The starting design is a 65-residue helical minibinder that rests its third and fourth helices against a helical stretch near the N-terminus of its target, outer dynein arm-docking complex subunit 4 from Aculeata.

Target sequence: MVNHQKAISQAKHFASIKKKLLVNEAMVHVKNENYHKAIYLYDKALDLEPNDNNALIARSKCHLLLGEPQKALQDAENALRYKMKNVSMANAIYCKAEALYCIGDFEMSLVYYYRGMRIRPEYGQFRLGVQKAKNAIQNILRKN

Starting binder sequence: LSRSARDAGISEEEARRIFREFRRELYAKEGPNVPDSEMFDAIAEKFKDNPNLAPAVIDIMYMSL

Predicted starting complex, target first:
Amino acid sequence: MVNHQKAISQAKHFASIKKKLLVNEAMVHVKNENYHKAIYLYDKALDLEPNDNNALIARSKCHLLLGEPQKALQDAENALRYKMKNVSMANAIYCKAEALYCIGDFEMSLVYYYRGMRIRPEYGQFRLGVQKAKNAIQNILRKN
Amino acid sequence: LSRSARDAGISEEEARRIFREFRRELYAKEGPNVPDSEMFDAIAEKFKDNPNLAPAVIDIMYMSL
Repeated sequence: MVNHQKAISQAKHFASIKKKLLVNEAMVHVKNENYHKAIYLYDKALDLEPNDNNALIARSKCHLLLGEPQKALQDAENALRYKMKNVSMANAIYCKAEALYCIGDFEMSLVYYYRGMRIRPEYGQFRLGVQKAKNAIQNILRKN
Repeated sequence: LSRSARDAGISEEEARRIFREFRRELYAKEGPNVPDSEMFDAIAEKFKDNPNLAPAVIDIMYMSL
């Protein structure tokens, strides 16, 4: 009845506030290079709001910095399931391309670096990514 | 003012006073470096038996950040 509906609305409001507090705390830990603590806080935030694209992108970056490209790839792919602003989409694409490169899928990494360049041509990290993926492909081809 | 304070039947100033007293007590016990998410949990626990008041105090805490 009315009390049940009010309780659901309050629970959603509480979850939204707590998620924002957790994300803000995680960002401080990222700035201090405490990536394991940041991931723990992003985990808690994403338990409250699983479709928070910015939290997914931020956790993906932490996983990349820890050398965990499979987890970084999963977070970037989950973020890309949801509609987002071009800046956020480019950030997710960059995380995906970086993760694919670290996994060794250089051809798919190259595809996503180019895709990111189309969205944000001013962001030089995509052009650097294109060059390193091309070099990795060339090195494999020269071995044969 | 927040919808939560209106639902609880209190003024914004009364909700702010309640929050300041709670924060003072919490800081006396835990120190001033309590993470905001832990202060959130402490408020939710303190006022769990008053479901209209808890949202009002949490909204004040969030607005103060």

At the centre of the interface, binder Phe40 lies among target Phe14, Ile17, Lys18 and Leu21. Around it on helix 3, Asp41 forms a salt bridge with target Lys18, while Asp36 and Ser37 touch target Leu21 and Leu22, respectively, and both hydrogen-bond to target Glu25. On helix 4, Pro55 meets target Gln10 and Phe14, Ile58 covers target Phe14 and Ile17, Asp59 hydrogen-bonds to target His13, and Tyr62 leans on target Ile17, Lys20 and Leu21.

Each trial mutates the best binder so far, called the parent, and is compared with it. All structures and outcomes are computed rather than measured, with each predicted complex scored at its interface.

## Trial 1: D7G and D59S

The pair D7G and D59S scores far below the parent. Binder Asp7, on helix 1, only grazes target Lys6, while Asp59 hydrogen-bonds to target His13, and the variant cannot be placed reliably. Serine may be too short to keep that bond, and glycine may loosen helix 1, but their effects cannot be separated.

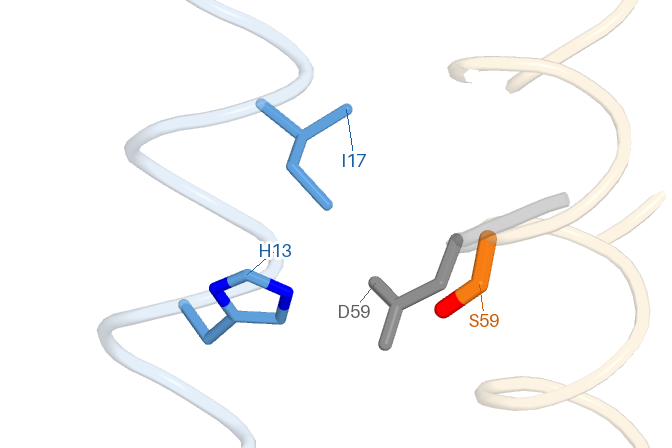
Binder mutation D59S, with the old side chain in gray, the new one in orange, and target His13 and Ile17 in blue. In every panel, a dashed line is a polar contact in that particular model; only those that persist from model to model count as bonds in the text.

## Trial 2: Y62L

Y62L scores above the parent and is carried forward. Where the tyrosine on helix 4 spans target Ile17, Lys20 and Leu21, leucine touches only Ile17. Binder Asp41 gains packing against target Lys18, while binder Asp36, Pro55 and Ile58 lose their contacts with target Leu21, Gln10 and Ile17, respectively. A compact aliphatic side chain may suit this nonpolar patch better, although the contacts alone do not explain the gain.

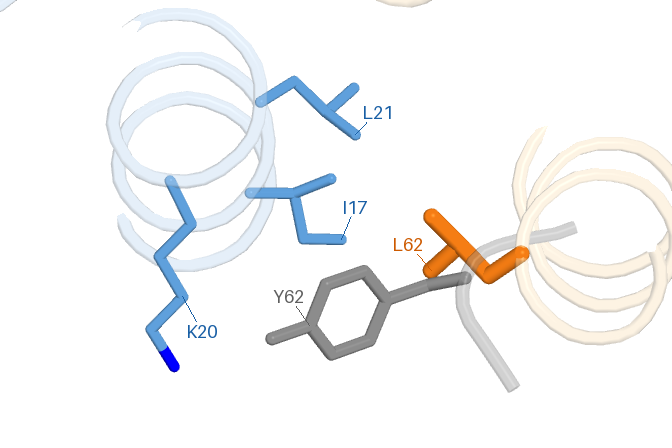
Binder mutation Y62L beside target Ile17, Lys20 and Leu21.

## Trial 3: D41P

With D41P, the binder scores far below the parent. Asp41 both packs against target Lys18 and pairs with its positive charge, whereas the variant has no dependable pose. Proline removes the negative charge and also a backbone hydrogen-bond donor within helix 3, so either loss could be responsible.

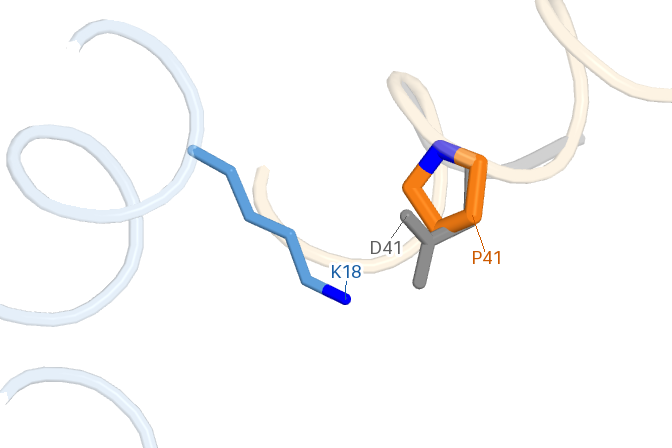
D41P near target Lys18, with the variant laid onto the parent's pose.

## Trial 4: S37E

S37E scores below the parent. The serine on helix 3 touches target Leu22 and hydrogen-bonds to target Glu25, but the glutamate lies against target Tyr114 in a different pose. A longer, negatively charged side chain probably fits poorly beside Glu25, making the original site less favorable.

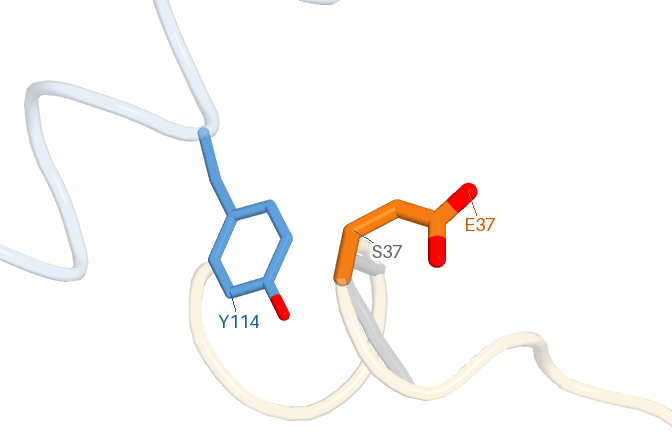
S37E beside target Tyr114, with the old binder laid onto the new pose.

## Trial 5: F40M

The F40M variant scores below the parent. Binder residue 40 leaves the surface formed by target Phe14, Ile17, Lys18 and Leu21, and in a different pose it meets target Leu110, Val111 and Tyr114. Methionine is hydrophobic too, so its flexible, unbranched shape may be what makes it a poorer anchor at the original site.

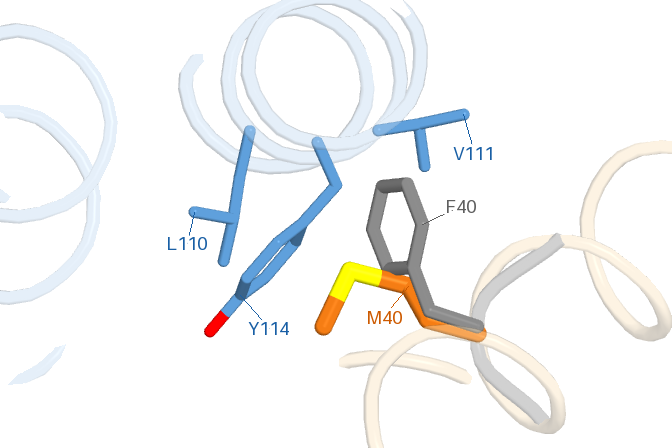
F40M among target Leu110, Val111 and Tyr114, with the old binder laid onto the new pose.

## Trial 6: I58K

I58K puts the score far below the parent's. The isoleucine on helix 4 rests against target Phe14, and with lysine no trustworthy arrangement of the complex emerges. The likely cost is that of pressing a charged group onto a nonpolar surface while giving up hydrophobic packing.

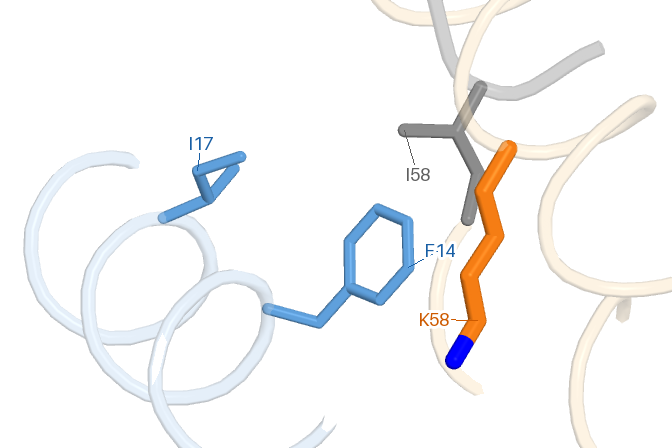
Binder mutation I58K beside target Phe14 and Ile17.

## Trial 7: F40M and A54I

Together, F40M and A54I score below the parent. The pose shifts, taking binder Met40 to target Leu110 and Tyr114. Binder residue 54, which as alanine just brushes target Phe14 from helix 4, now meets target Met108, and binder Pro55 and Ile58 both lose Phe14. Since F40M alone also moves the binder, it may drive this shift, and the isoleucine does not rescue it.

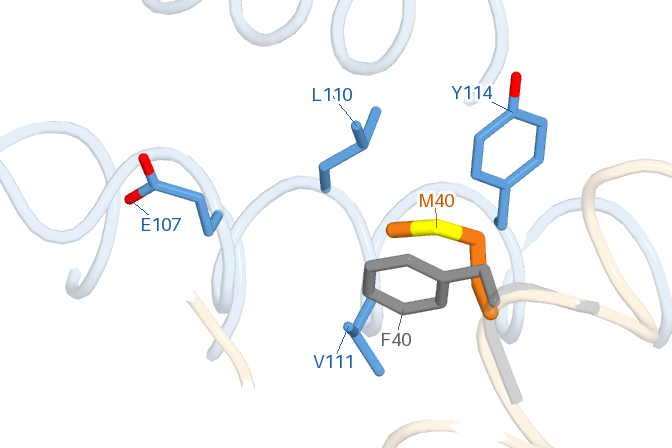
F40M near target Glu107, Leu110, Val111 and Tyr114, with the old binder laid onto the new pose.

## Trial 8: P55R

P55R scores far below the parent. The arginine on helix 4 keeps the proline's contact with target Phe14 and also reaches target His13, so lost contacts are not the explanation. A long, charged side chain may be costly to accommodate so close to the aromatic ring.

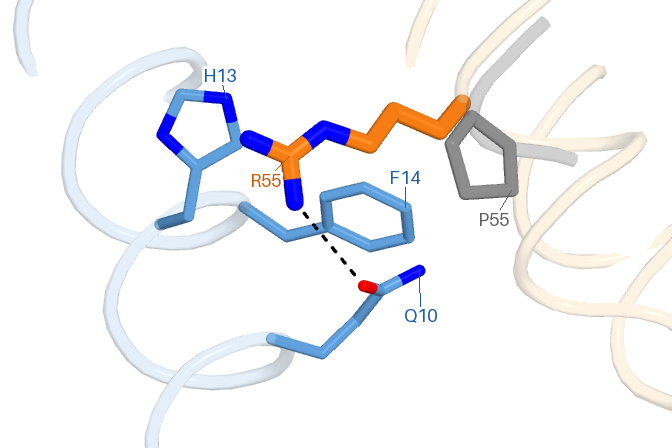
Binder mutation P55R beside target Gln10, His13 and Phe14.

## Trial 9: F40D and D41L

Combining F40D with D41L gives a score far below the parent's. No reliable pose is predicted. The pair reverses the chemistry of this part of helix 3, putting a charge where Phe40 meets the target's nonpolar patch and a hydrocarbon where Asp41 pairs with target Lys18. Either change could account for the drop.

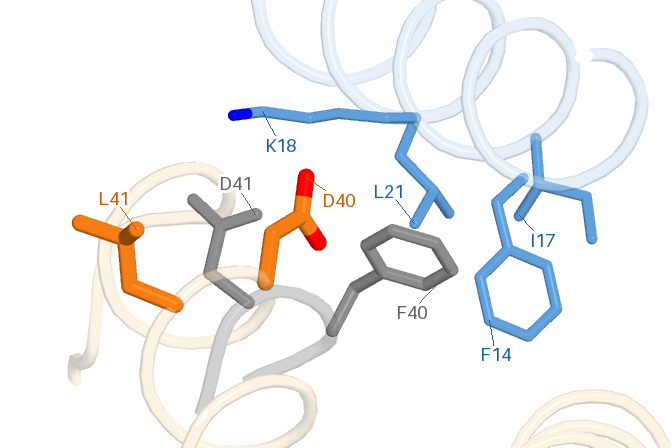
F40D and D41L near target Phe14, Ile17, Lys18 and Leu21, with the variant laid onto the parent's pose.

## Trial 10: P55A

P55A scores below the parent. Alanine touches target Phe14 just as the binder's proline does, so the contacts offer no explanation. In this sequence, proline's constrained backbone may help to position the early part of helix 4.

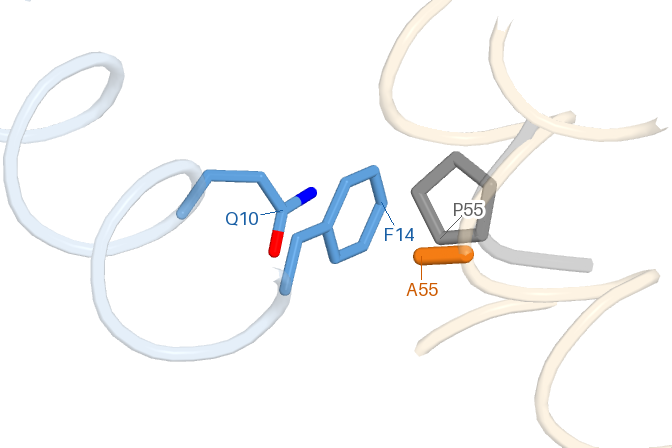
Binder mutation P55A beside target Gln10 and Phe14.

## Trial 11: L62Q

With L62Q, the score falls below the parent's. Both side chains reach from binder helix 4 to target Ile17. That residue offers no hydrogen-bonding partner for glutamine's amide, which probably makes nonpolar leucine the better match.

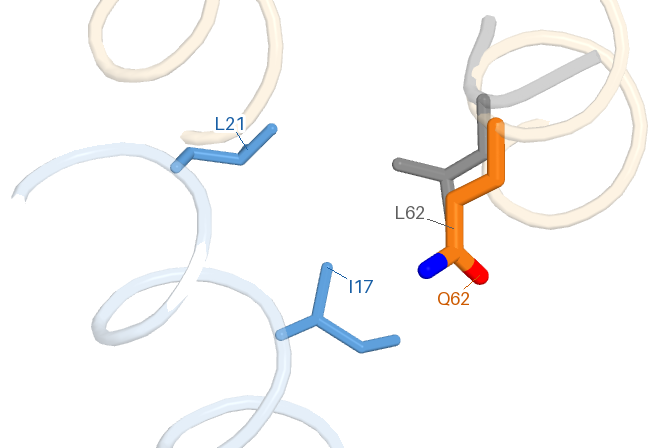
Binder mutation L62Q beside target Ile17 and Leu21.

## Trial 12: P55S and L62M

The double mutant P55S and L62M scores far below the parent. Binder Ser55 still touches target Phe14, and Met62 adds target Leu21 to the existing contact with Ile17, so the contacts do not account for the fall. A hydroxyl against the aromatic ring or methionine's flexibility could contribute, but neither mutation is tested alone.

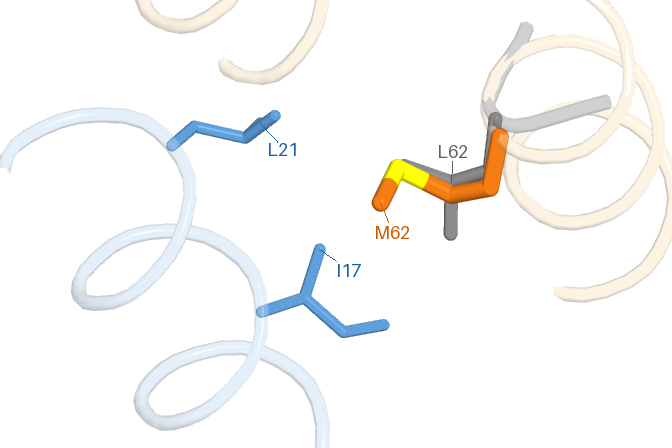
Binder mutation L62M beside target Ile17 and Leu21.

## Trial 13: D36P and N52D

D36P with N52D scores above the parent, and both join Y62L in the new parent. On helix 3, Pro36 exchanges the aspartate's backbone hydrogen bond to target Glu25 for packing against target Leu21 and Glu25. On helix 4, Asp52 forms a salt bridge with target Lys6, where the asparagine has no lasting contact. Proline often suits the start of a helix, and the new charge pair is plausibly helpful, but the gain can be assigned only to the combination.

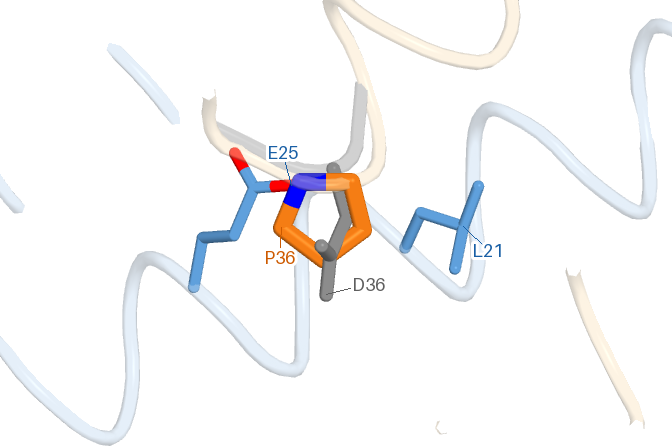
Binder mutation D36P beside target Leu21 and Glu25.

## Trial 14: F40E

F40E scores far below the parent. Without the binder's ring against target Phe14, Ile17, Lys18 and Leu21, the prediction finds no convincing placement. Burying a carboxylate on this largely nonpolar surface probably costs more than the nearby lysine can repay, consistent with the variant containing F40D.

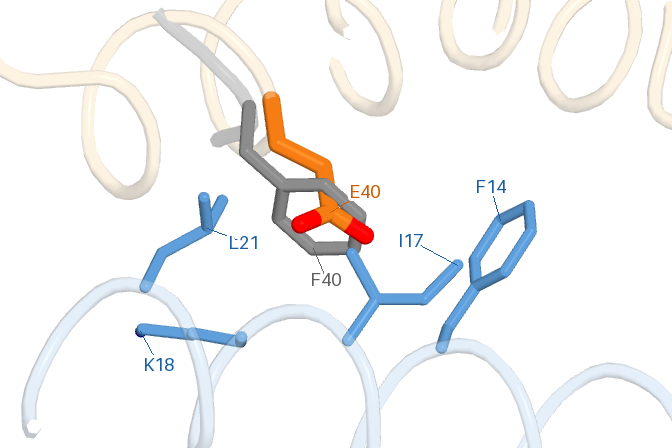
F40E near target Phe14, Ile17, Lys18 and Leu21, with the variant laid onto the parent's pose.

## Trial 15: A54I

On its own, A54I scores far below the parent. Binder Ala54 now packs against target Phe14, and isoleucine keeps that contact. Elsewhere, however, binder Ile58 loses Phe14, Asp41 loses its packing against target Lys18, and Pro51 loses a backbone hydrogen bond to target Gln10. The bulkier, branched side chain appears to wedge the surfaces apart.

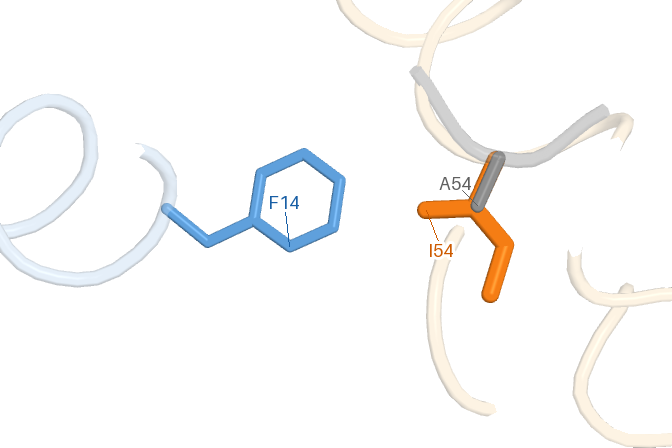
Binder mutation A54I beside target Phe14.

## Trial 16: P55A

Made in the parent carrying D36P and N52D, P55A scores above it and is kept. Binder residue 55 touches target Phe14 before and after, so the contacts again leave the result unexplained. The same mutation scores below its parent in trial 10, and the two backgrounds differ only at positions 36 and 52. Those changes may seat helix 4 in a way that favors alanine, showing how a mutation's value can depend on the rest of the sequence.

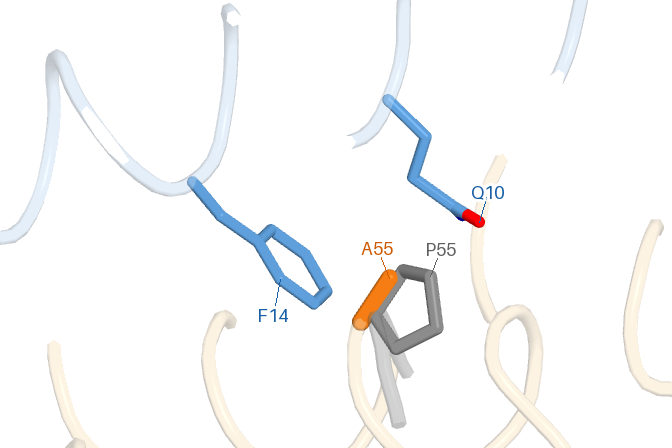
Binder mutation P55A with target Gln10 and Phe14.

## Trial 17: F40L

F40L scores about level with the parent, which retains Phe40. Leucine keeps target Ile17, Lys18 and Leu21 but no longer reaches Phe14. Binder Ala44 picks up that ring, perhaps in compensation, while binder Ile58 loses target Ile17. Compared with methionine, tested in an earlier parent, leucine's branched shape may fill the site more effectively.

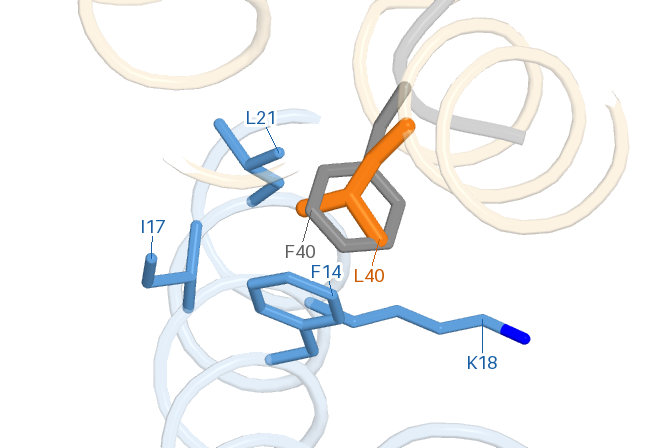
Binder mutation F40L among target Phe14, Ile17, Lys18 and Leu21.

## Trial 18: R23K and F47Y

The conservative pair R23K and F47Y scores below the parent. Neither binder position, on helices 2 and 3 respectively, makes a persistent contact with the target before or after mutation. Any effect is presumably indirect, perhaps through the binder's own packing.

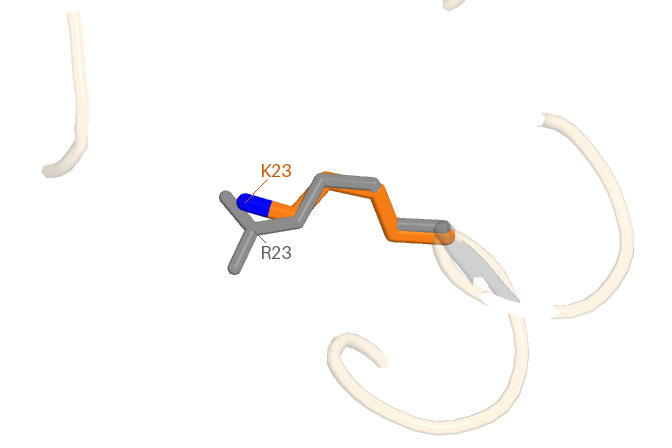
Binder mutation R23K, with no target residue close enough to be drawn.

## The final design and the target's preferences

The best design comes from trial 16. It carries D36P, N52D, P55A and Y62L, scores far above the starting design, and has a confidently predicted interface.

Final binder sequence: LSRSARDAGISEEEARRIFREFRRELYAKEGPNVPPSEMFDAIAEKFKDNPDLAAAVIDIMLMSL

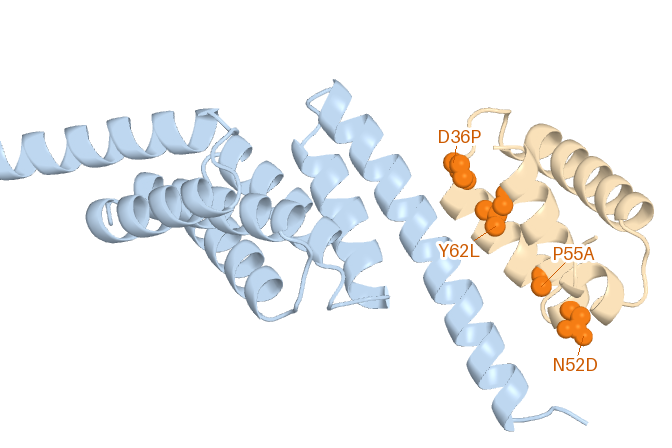
The whole final complex, with the target in pale blue, the binder in pale orange, and side chains that differ from the start as orange spheres.

The predictions favor a binder that covers the target's nonpolar stripe of Phe14, Ile17 and Leu21 with hydrophobic side chains of suitable shape. Binder position 40 is the anchor, where phenylalanine and leucine fare about equally. Ile58 covers target Phe14 and Ile17, and Leu62, preferred to tyrosine or glutamine, meets target Ile17 and Leu21 in the final complex. Binder positions 54 and 55 do best with small nonpolar residues against target Phe14, with the choice between alanine and proline at 55 depending on the background.

Around this core, the predictions favor complementary polar groups: binder Asp41 paired with target Lys18, and Ser37 hydrogen-bonded to target Glu25. Binder Pro36 and Asp52 help as a pair, although the salt bridge to target Lys6 is not among the final design's contacts. The changes to avoid, as modelled, are charged residues at binder positions 40, 55 and 58, methionine at 40, added bulk at 54, glutamate at 37 and proline at 41.